Target, a PemK/MazF family toxin from a Microbispora type II toxin-antitoxin system: MWWADVPYEDGPGHKVRPCVVLRTHRGGAEVLKITSQDRSDRSDHVEIPTRTWDPDADHNSFLDLTGPVRVPVSDFQDRAGTLDARVWRQVCRLHEITPN

Starting design, an 87-residue minibinder: MKSLEELIREIEEAVKRRDEEAFDRTLEELREAYRRASLESLIRAYDMLDRFRQRMDYKESNVQNLMLDVVVVGDAIKKRAEALASQ

Co-folded model of the target and the binder:
Amino acid sequence: MWWADVPYEDGPGHKVRPCVVLRTHRGGAEVLKITSQDRSDRSDHVEIPTRTWDPDADHNSFLDLTGPVRVPVSDFQDRAGTLDARVWRQVCRLHEITPN
Amino acid sequence: MKSLEELIREIEEAVKRRDEEAFDRTLEELREAYRRASLESLIRAYDMLDRFRQRMDYKESNVQNLMLDVVVVGDAIKKRAEALASQ
Repeated sequence: MWWADVPYEDGPGHKVRPCVVLRTHRGGAEVLKITSQDRSDRSDHVEIPTRTWDPDADHNSFLDLTGPVRVPVSDFQDRAGTLDARVWRQVCRLHEITPN
Repeated sequence: MKSLEELIREIEEAVKRRDEEAFDRTLEELREAYRRASLESLIRAYDMLDRFRQRMDYKESNVQNLMLDVVVVGDAIKKRAEALASQ
């Protein structure tokens, strides 16, 4: 996961948050967004620990498994941590990312 | 000193081994070396990194993180080459 400046889903503006990198391209990458809003009722989101990047967190976050966005290299900041291997495999199956 | 090409091969091997410490050491050395490099060396180095990025398949989130660093380094090399070409 990487800290990146990503657009809000529901309106104008951007926010720096952890993202899951799907595919790299020249000058950037395709990413999946993470939200702190409760999405436990949605099948297209998966719950992940917020403490991976915020040790003071009092609740989990949700990874949006759908709707990847392209982020230019200038909008990435730093590594945020490693996504759990089981969740990463779920992402790979959904987005048809295959092992070599 | 090591050439850009040697440093890029070391980066490629560090990614294949999943050796983040070796990757970070070599990346730091590369950030110093590319400032001294000729335009021709920068162009070759960028091409090597871009081809490596295209060959690598994401299997693990650890490799995924390292591959984004490869994109970041490639962009820095390209920008340095563009700066030299405009002189």

The site on the target combines a largely nonpolar patch (Trp2, Val21, Thr24, Val73, Phe76 and Trp88) with exposed backbone groups, the charged Arg26 and Arg79, and the chain's tail around Pro99. Binder helix 4 lies along the patch, the preceding loop meets the tail, and helices 2 and 3 reach Arg79 and Arg26, respectively.

All structures and effects on binding described here come from computation, with no experiment behind them. Each mutant is made from the running best, initially the starting design, and compared with it.

## Mutant 1

In F23D + E60L + Q64W, the main contact altered is that of binder Gln64 with target Val21 and Trp88. Phe23 and Glu60 only graze target Arg79 and Trp88, respectively. Computed binding goes down sharply, and no reliable pose emerges. Tryptophan may be too bulky for the space that glutamine occupies.

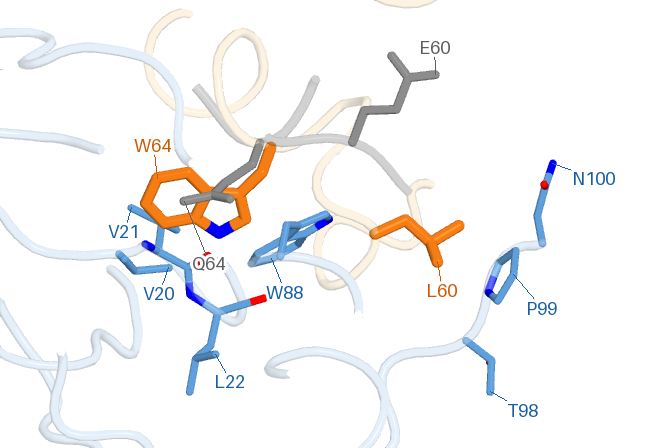
Q64W and E60L are laid onto the earlier pose near target Val21 and Trp88, with old side chains gray, new ones orange and target residues blue. Here and below, any dashes link polar atoms that lie close in one sampled model; only those that persist from model to model count as bonds in the text.

## Mutant 2

D24L + K59F + E60Y replaces a salt bridge to target Arg79, a lysine resting on target Pro99 and the glutamate near target Trp88. The result is a large drop in computed binding. The binder cannot be placed with confidence, but hydrophobic bulk seems a poor exchange for these charges.

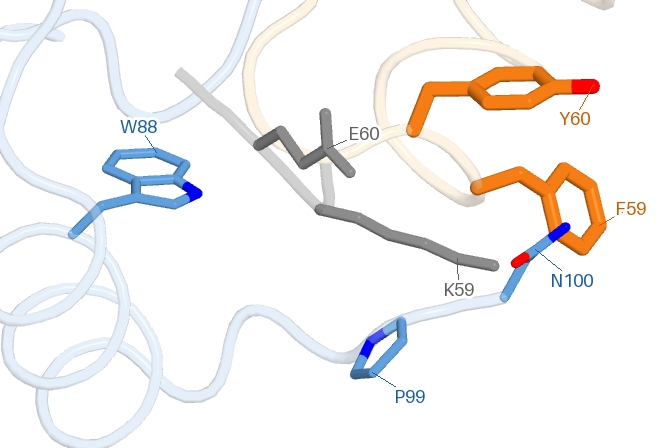
E60Y and K59F are overlaid on the earlier pose beside target Trp88, Pro99 and Asn100.

## Mutant 3

R53K + D57S + K59M alters binder Arg53, which hydrogen-bonds to the target Thr24 backbone, touches His25 and sits near the like-charged Arg26. Binder Asp57 and Lys59 both touch target Pro99, and Asp57 also bonds to the Asn100 backbone. Computed binding goes down. With the pose uncertain, the contacts do not reveal which mutation is responsible.

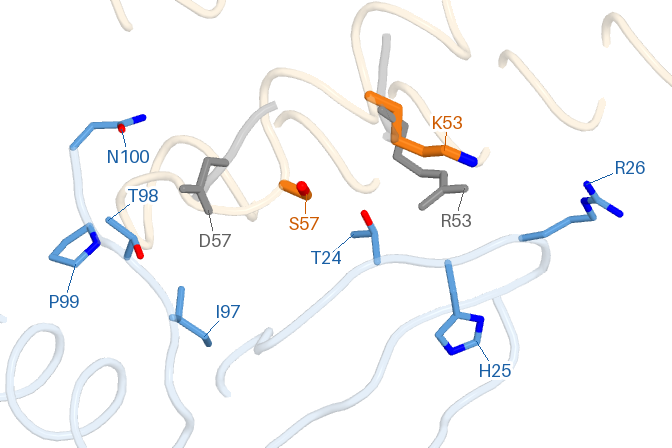
R53K and D57S appear with target Thr24, Arg26, Pro99 and Asn100.

## Mutant 4

F23V + D57E + D75L shrinks the peripheral Phe23, lengthens the aspartate at the target's tail and replaces Asp75, which lies against target Val73. Computed binding falls steeply, leaving no dependable pose. Leucine beside valine looks chemically reasonable, so the cost may lie in losing an acid or in the accompanying mutations.

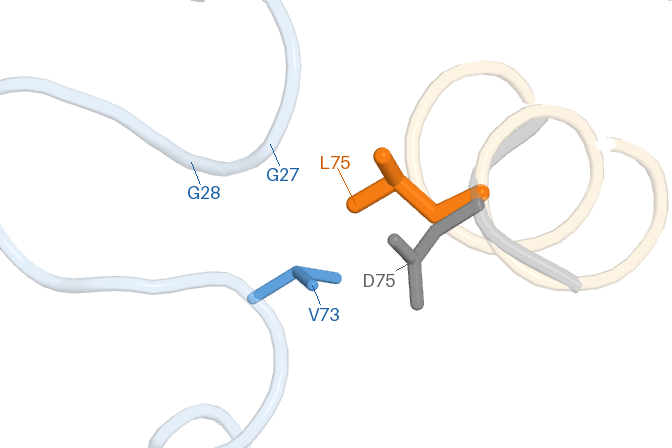
D75L is superimposed on the earlier pose near target Gly27, Gly28 and Val73.

## Mutant 5

F23M + L68I + V71Q reaches the middle of helix 4, where Leu68 sits against target Trp2 and Phe76, and Val71 against target Thr24 and Gly27. Computed binding is far lower, and the new contacts are unresolved. Isoleucine branches closer to the backbone than leucine and may fit the aromatic rings poorly, while glutamine brings a polar group into a close contact.

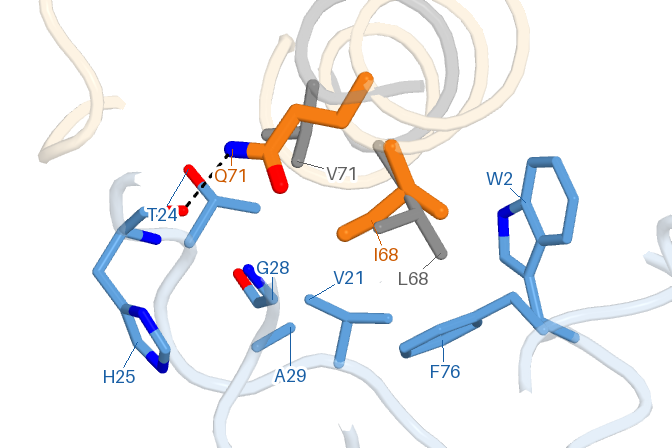
L68I and V71Q are shown among target Trp2, Thr24 and Phe76.

## Mutant 6

D24W + D50Y + K59Y puts aromatic rings in place of the binder's partners for target Arg79, Arg26 and Pro99, respectively. A large loss of computed binding follows, without a credible pose. Removing the salt bridges to both arginines is a plausible cause.

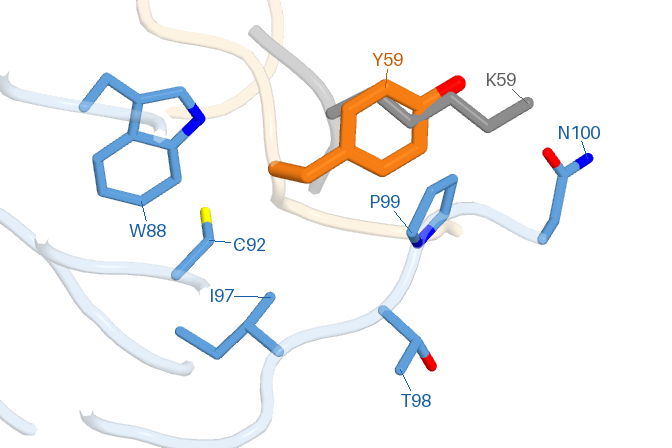
K59Y is laid onto the earlier pose near target Trp88 and Pro99.

## Mutant 7

F23M + N62D + L68K changes residues that brush target Arg79 and Thr82, along with the leucine on target Trp2 and Phe76. Computed binding goes down by a wide margin. No pose is trustworthy, but burying a lysine's charge in that nonpolar patch is likely to be costly.

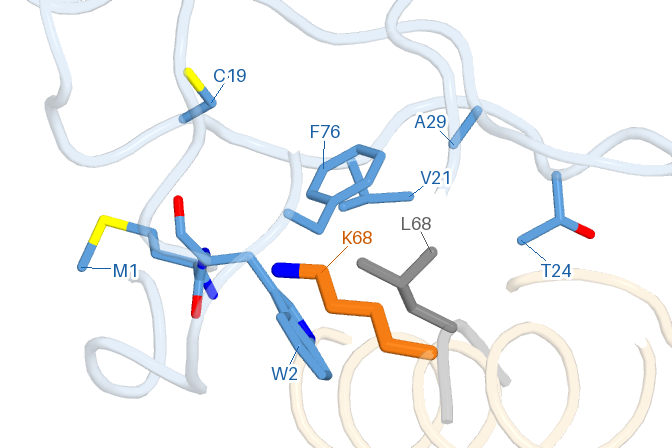
L68K is overlaid on the earlier pose amid target Trp2, Val21 and Phe76.

## Mutant 8

D24G + R53A + L68A trims away the side chains that meet target Arg79, Thr24 and His25, and Trp2 and Phe76. Computed binding drops heavily, and the binder's placement becomes uncertain. Alanine probably leaves a gap beside the aromatic rings, and glycine may loosen helix 2.

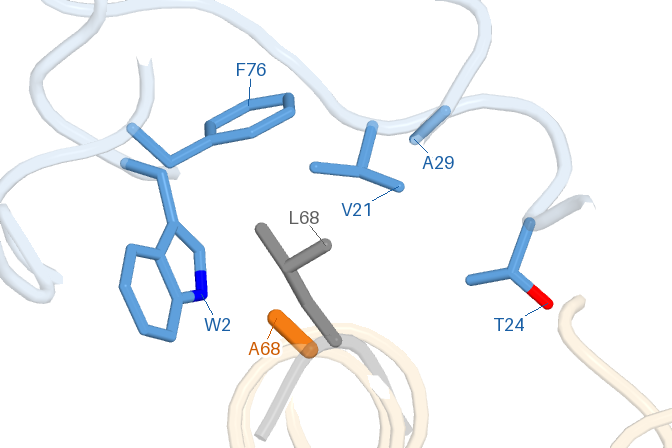
L68A is set on the earlier pose with target Trp2, Ala29 and Phe76.

## Mutant 9

K59Y + Q64F + L68Y enlarges the residues facing target Pro99, Val21 and Trp88, and Trp2 and Phe76. Computed binding ends up far below that of the running best, with no reliable pose. An aromatic surface does not necessarily have room for more rings, and crowding may be the problem here.

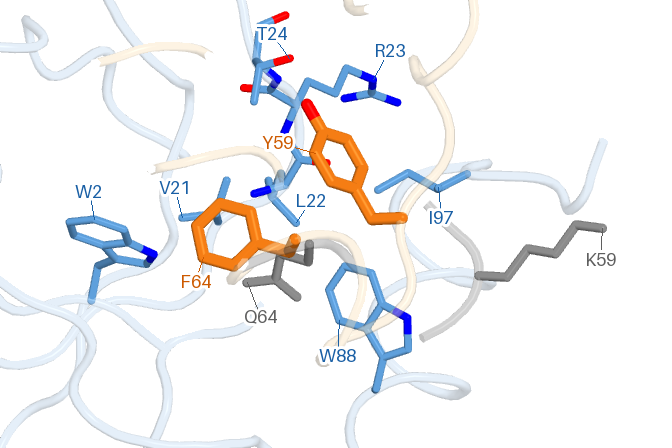
K59Y and Q64F are superimposed on the earlier pose near target Val21, Leu22 and Trp88.

## Mutant 10

Q64L + V71P + D75E changes helix 4 where it meets target Val21 and Trp88, Thr24 and Gly27, and Val73. Computed binding goes down greatly. The pose is unresolved, but proline is a natural suspect because it lacks the backbone NH needed within a helix.

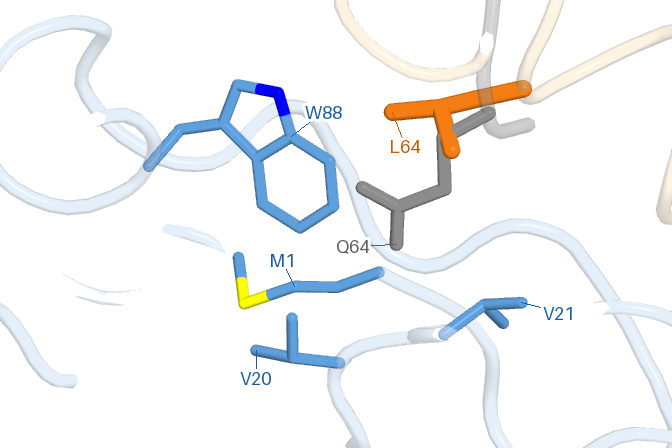
Q64L is laid onto the earlier pose beside target Val21 and Trp88.

## Mutant 11

R53S + N65D + V71I removes the arginine that bonds to target Thr24 near Arg26, and enlarges the valine on target Thr24 and Gly27. It also puts a charge at binder Asn65, which hydrogen-bonds to target Met1, Trp2 and Gly81. Computed binding goes up sharply, and this mutant becomes the running best.

Ser53 makes no lasting target contact. Asp65 keeps the bonds to Met1 and Trp2 and lies against both, but loses the bond to Gly81. Ile71 touches Thr24, and binder Asp50 retains its salt bridge to Arg26 while losing its packing there. The gain may reflect less repulsion from Arg26 and an acid placed near the target's amino terminus, although this mutant cannot separate the contributions.

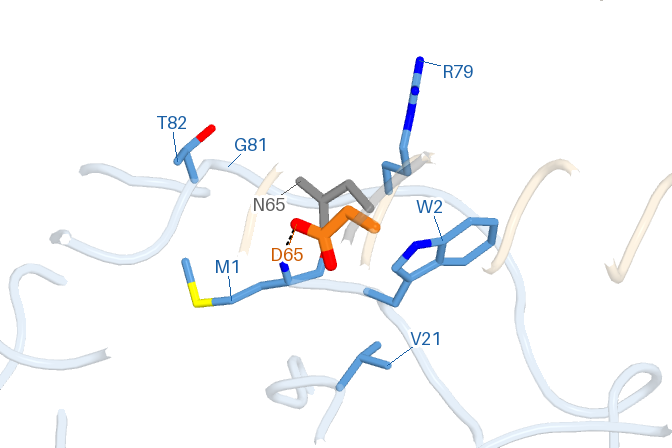
N65D is shown with target Met1, Trp2, Arg79 and Gly81.

## Mutant 12

N62Y + L68Y + V72M alters a glancing contact with target Thr82, the leucine now nestled among target Trp2, Thr24, Ala29 and Phe76, and the valine on target Val73. Computed binding falls a long way, and no convincing pose remains. As in mutant 9, tyrosine may overfill the space around position 68.

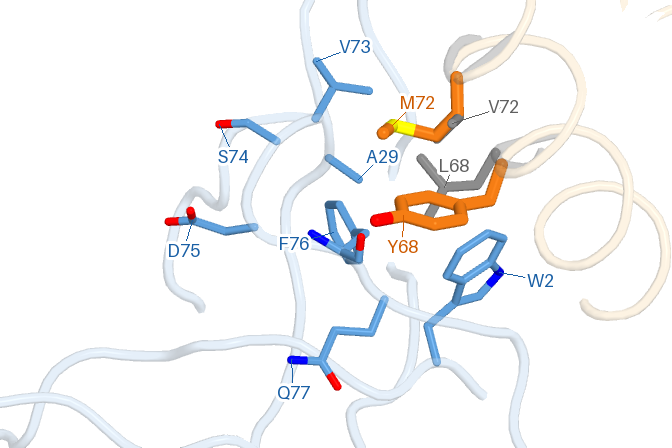
L68Y and V72M are overlaid on the earlier pose near target Trp2, Val73 and Phe76.

## Mutant 13

E20D + M56E + L68E shortens binder Glu20, now salt-bridged to target Arg79, and places acids at Met56, which has no stable target contact, and at the enclosed Leu68. The loss in computed binding is large. The new contacts are uncertain, but glutamate would probably pay heavily for shedding water beside target Trp2 and Phe76.

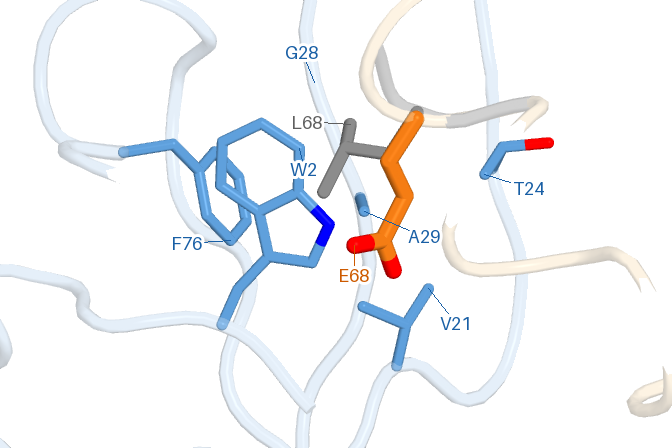
L68E is set on the earlier pose among target Trp2, Thr24 and Phe76.

## Mutant 14

F23E + D50E + Q54L lengthens the acid paired with target Arg26 and replaces residues that only skim target Arg79 and Arg26. Computed binding goes down steeply, with no dependable pose. These modest contacts hardly explain so large an effect, and Phe23 may instead matter to the binder's own fold.

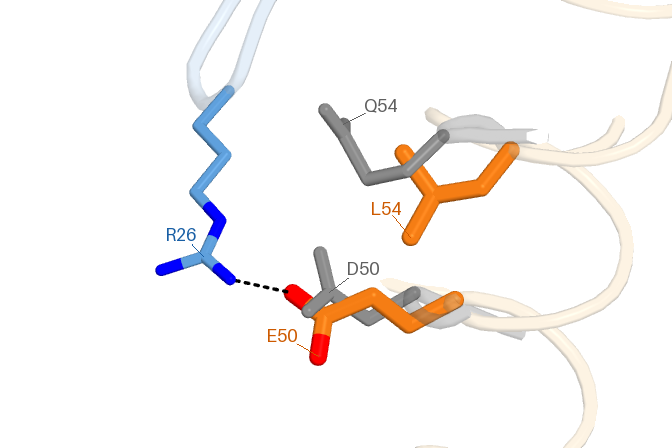
D50E and Q54L appear beside target Arg26.

## Mutant 15

D57E + D65N + D69G lengthens Asp57, which by now has no persistent target contact, and restores asparagine next to target Met1. It also removes Asp69, which lies on target Trp2 and pairs with Arg79. Computed binding decreases.

The pose shifts. Asn65 bonds to Met1, Trp2 and Gly81, Gly69 scarcely reaches Trp2, and Glu57 stays free. Binder Glu20 gains a bond to target Thr82, and binder Arg31 engages target Gln77 and Asp78. However, Lys59 loses its backbone bond to target Trp88 and its contact with Pro99, and Gln64 loses a bond to the target Leu22 backbone. The new polar contacts apparently fail to offset these losses and the removal of acids from helix 4.

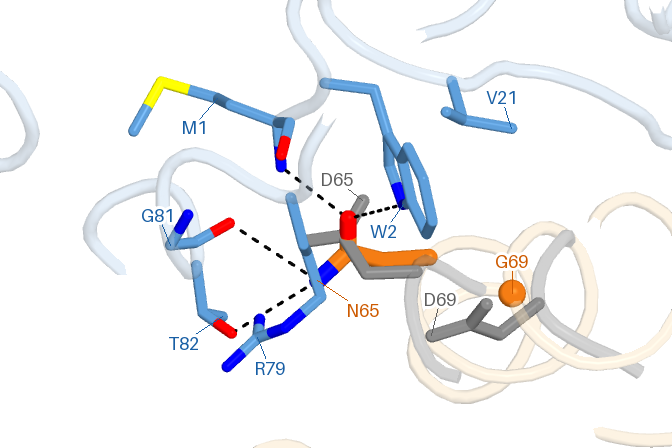
D65N and D69G are shown with target Met1, Trp2, Arg79 and Gly81.

## Mutant 16

D50S + L68I + D75Y replaces the acid paired with target Arg26, the leucine against target Trp2 and Phe76, and the aspartate on target Val73. Computed binding is much lower, and the binder has no well-defined placement. Together with mutant 5, this suggests that shape matters at position 68, although the lost salt bridge could also contribute.

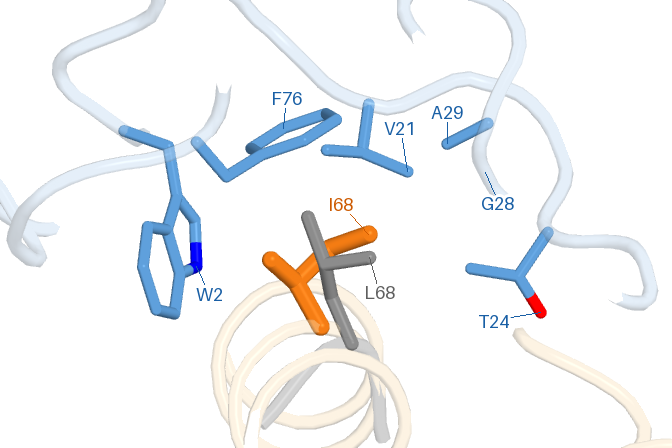
L68I appears among target Trp2, Thr24, Ala29 and Phe76.

## Mutant 17

D24N + I71V + V72I neutralizes an aspartate paired with target Arg79, returns the residue on target Thr24 to valine and enlarges the valine on target Val73. Computed binding goes up, and all three mutations pass into the running best.

Asn24 hydrogen-bonds to Arg79, Val71 still touches Thr24, and Ile72 reaches target Trp2 as well as Val73. Fuller coverage of Trp2 is a plausible source of the gain, though it is not isolated. The result also shows that neither a charge at position 24 nor isoleucine at 71 is essential.

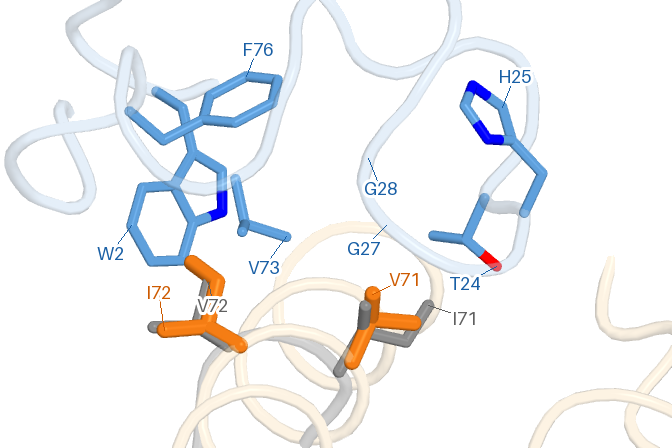
I71V and V72I are shown with target Trp2, Thr24 and Val73.

## Mutant 18

F23R + L27I + K59L changes Phe23, at the fringe of target Arg79, and Leu27, which has no regular target contact. It also replaces Lys59, which rests on target Pro99 and bonds through its backbone to target Trp88. Computed binding drops sharply, without a reliable pose. Leucine may suit the loop less well than lysine, or the other mutations may disturb helix 2.

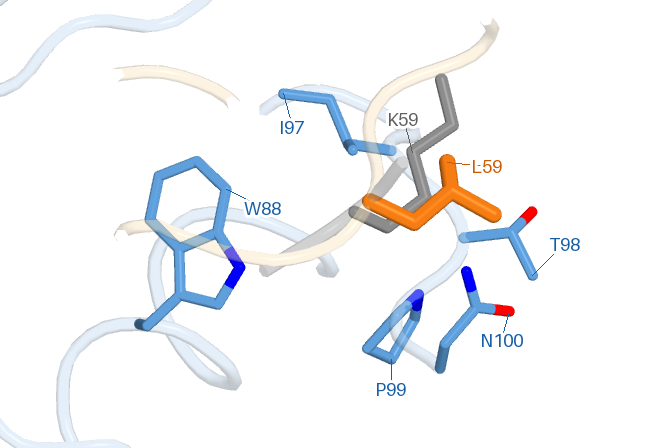
K59L appears near target Trp88, Pro99 and Asn100.

## The best design and what the target favors

The best design overall is mutant 17, which differs from the start by D24N + R53S + N65D + V72I. Its computed binding is far higher than that of the starting design, and its interface is predicted with confidence.

Final sequence: MKSLEELIREIEEAVKRRDEEAFNRTLEELREAYRRASLESLIRAYDMLDRFSQRMDYKESNVQDLMLDVVIVGDAIKKRAEALASQ

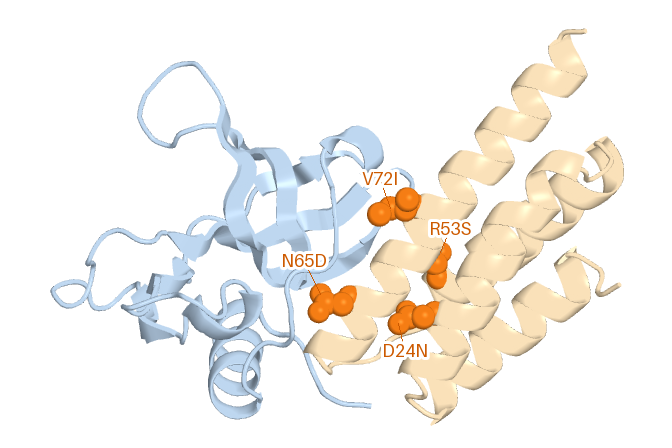
The whole final complex shows the target in pale blue and the binder in pale orange, with side chains that differ from the start as orange spheres.

The predictions favor a helix that covers the target's nonpolar patch with moderately sized aliphatic side chains: binder Leu68 on Trp2, Thr24 and Phe76, Val71 on Thr24, and Ile72 on Trp2 and Val73. Polar residues complete this face. Binder Gln64 lies on target Val21 and Trp88 and bonds to the Leu22 backbone, while Asp65 engages target Met1 and Trp2. Binder Lys59, Ser61 and Asp75 meet target Pro99, Trp88 and Val73, respectively.

Around this core, the predictions favor acids or hydrogen-bond acceptors facing the target's arginines: Glu20, Asn24 and Asp69 for Arg79, and Asp50 for Arg26, with a small neutral residue nearby at position 53.

The changes to avoid are inferred from combined mutations, so none is established singly. Computed binding goes down in every mutant that replaces binder Leu68, whether with a smaller, aromatic, charged or differently branched residue. It also falls whenever Lys59 or Gln64 becomes hydrophobic, whenever Phe23, Asp50 or Asp75 is replaced, and whenever proline or glycine enters a helix at the interface. Overall, the predictions favor a close aliphatic fit and complementary charge over added bulk.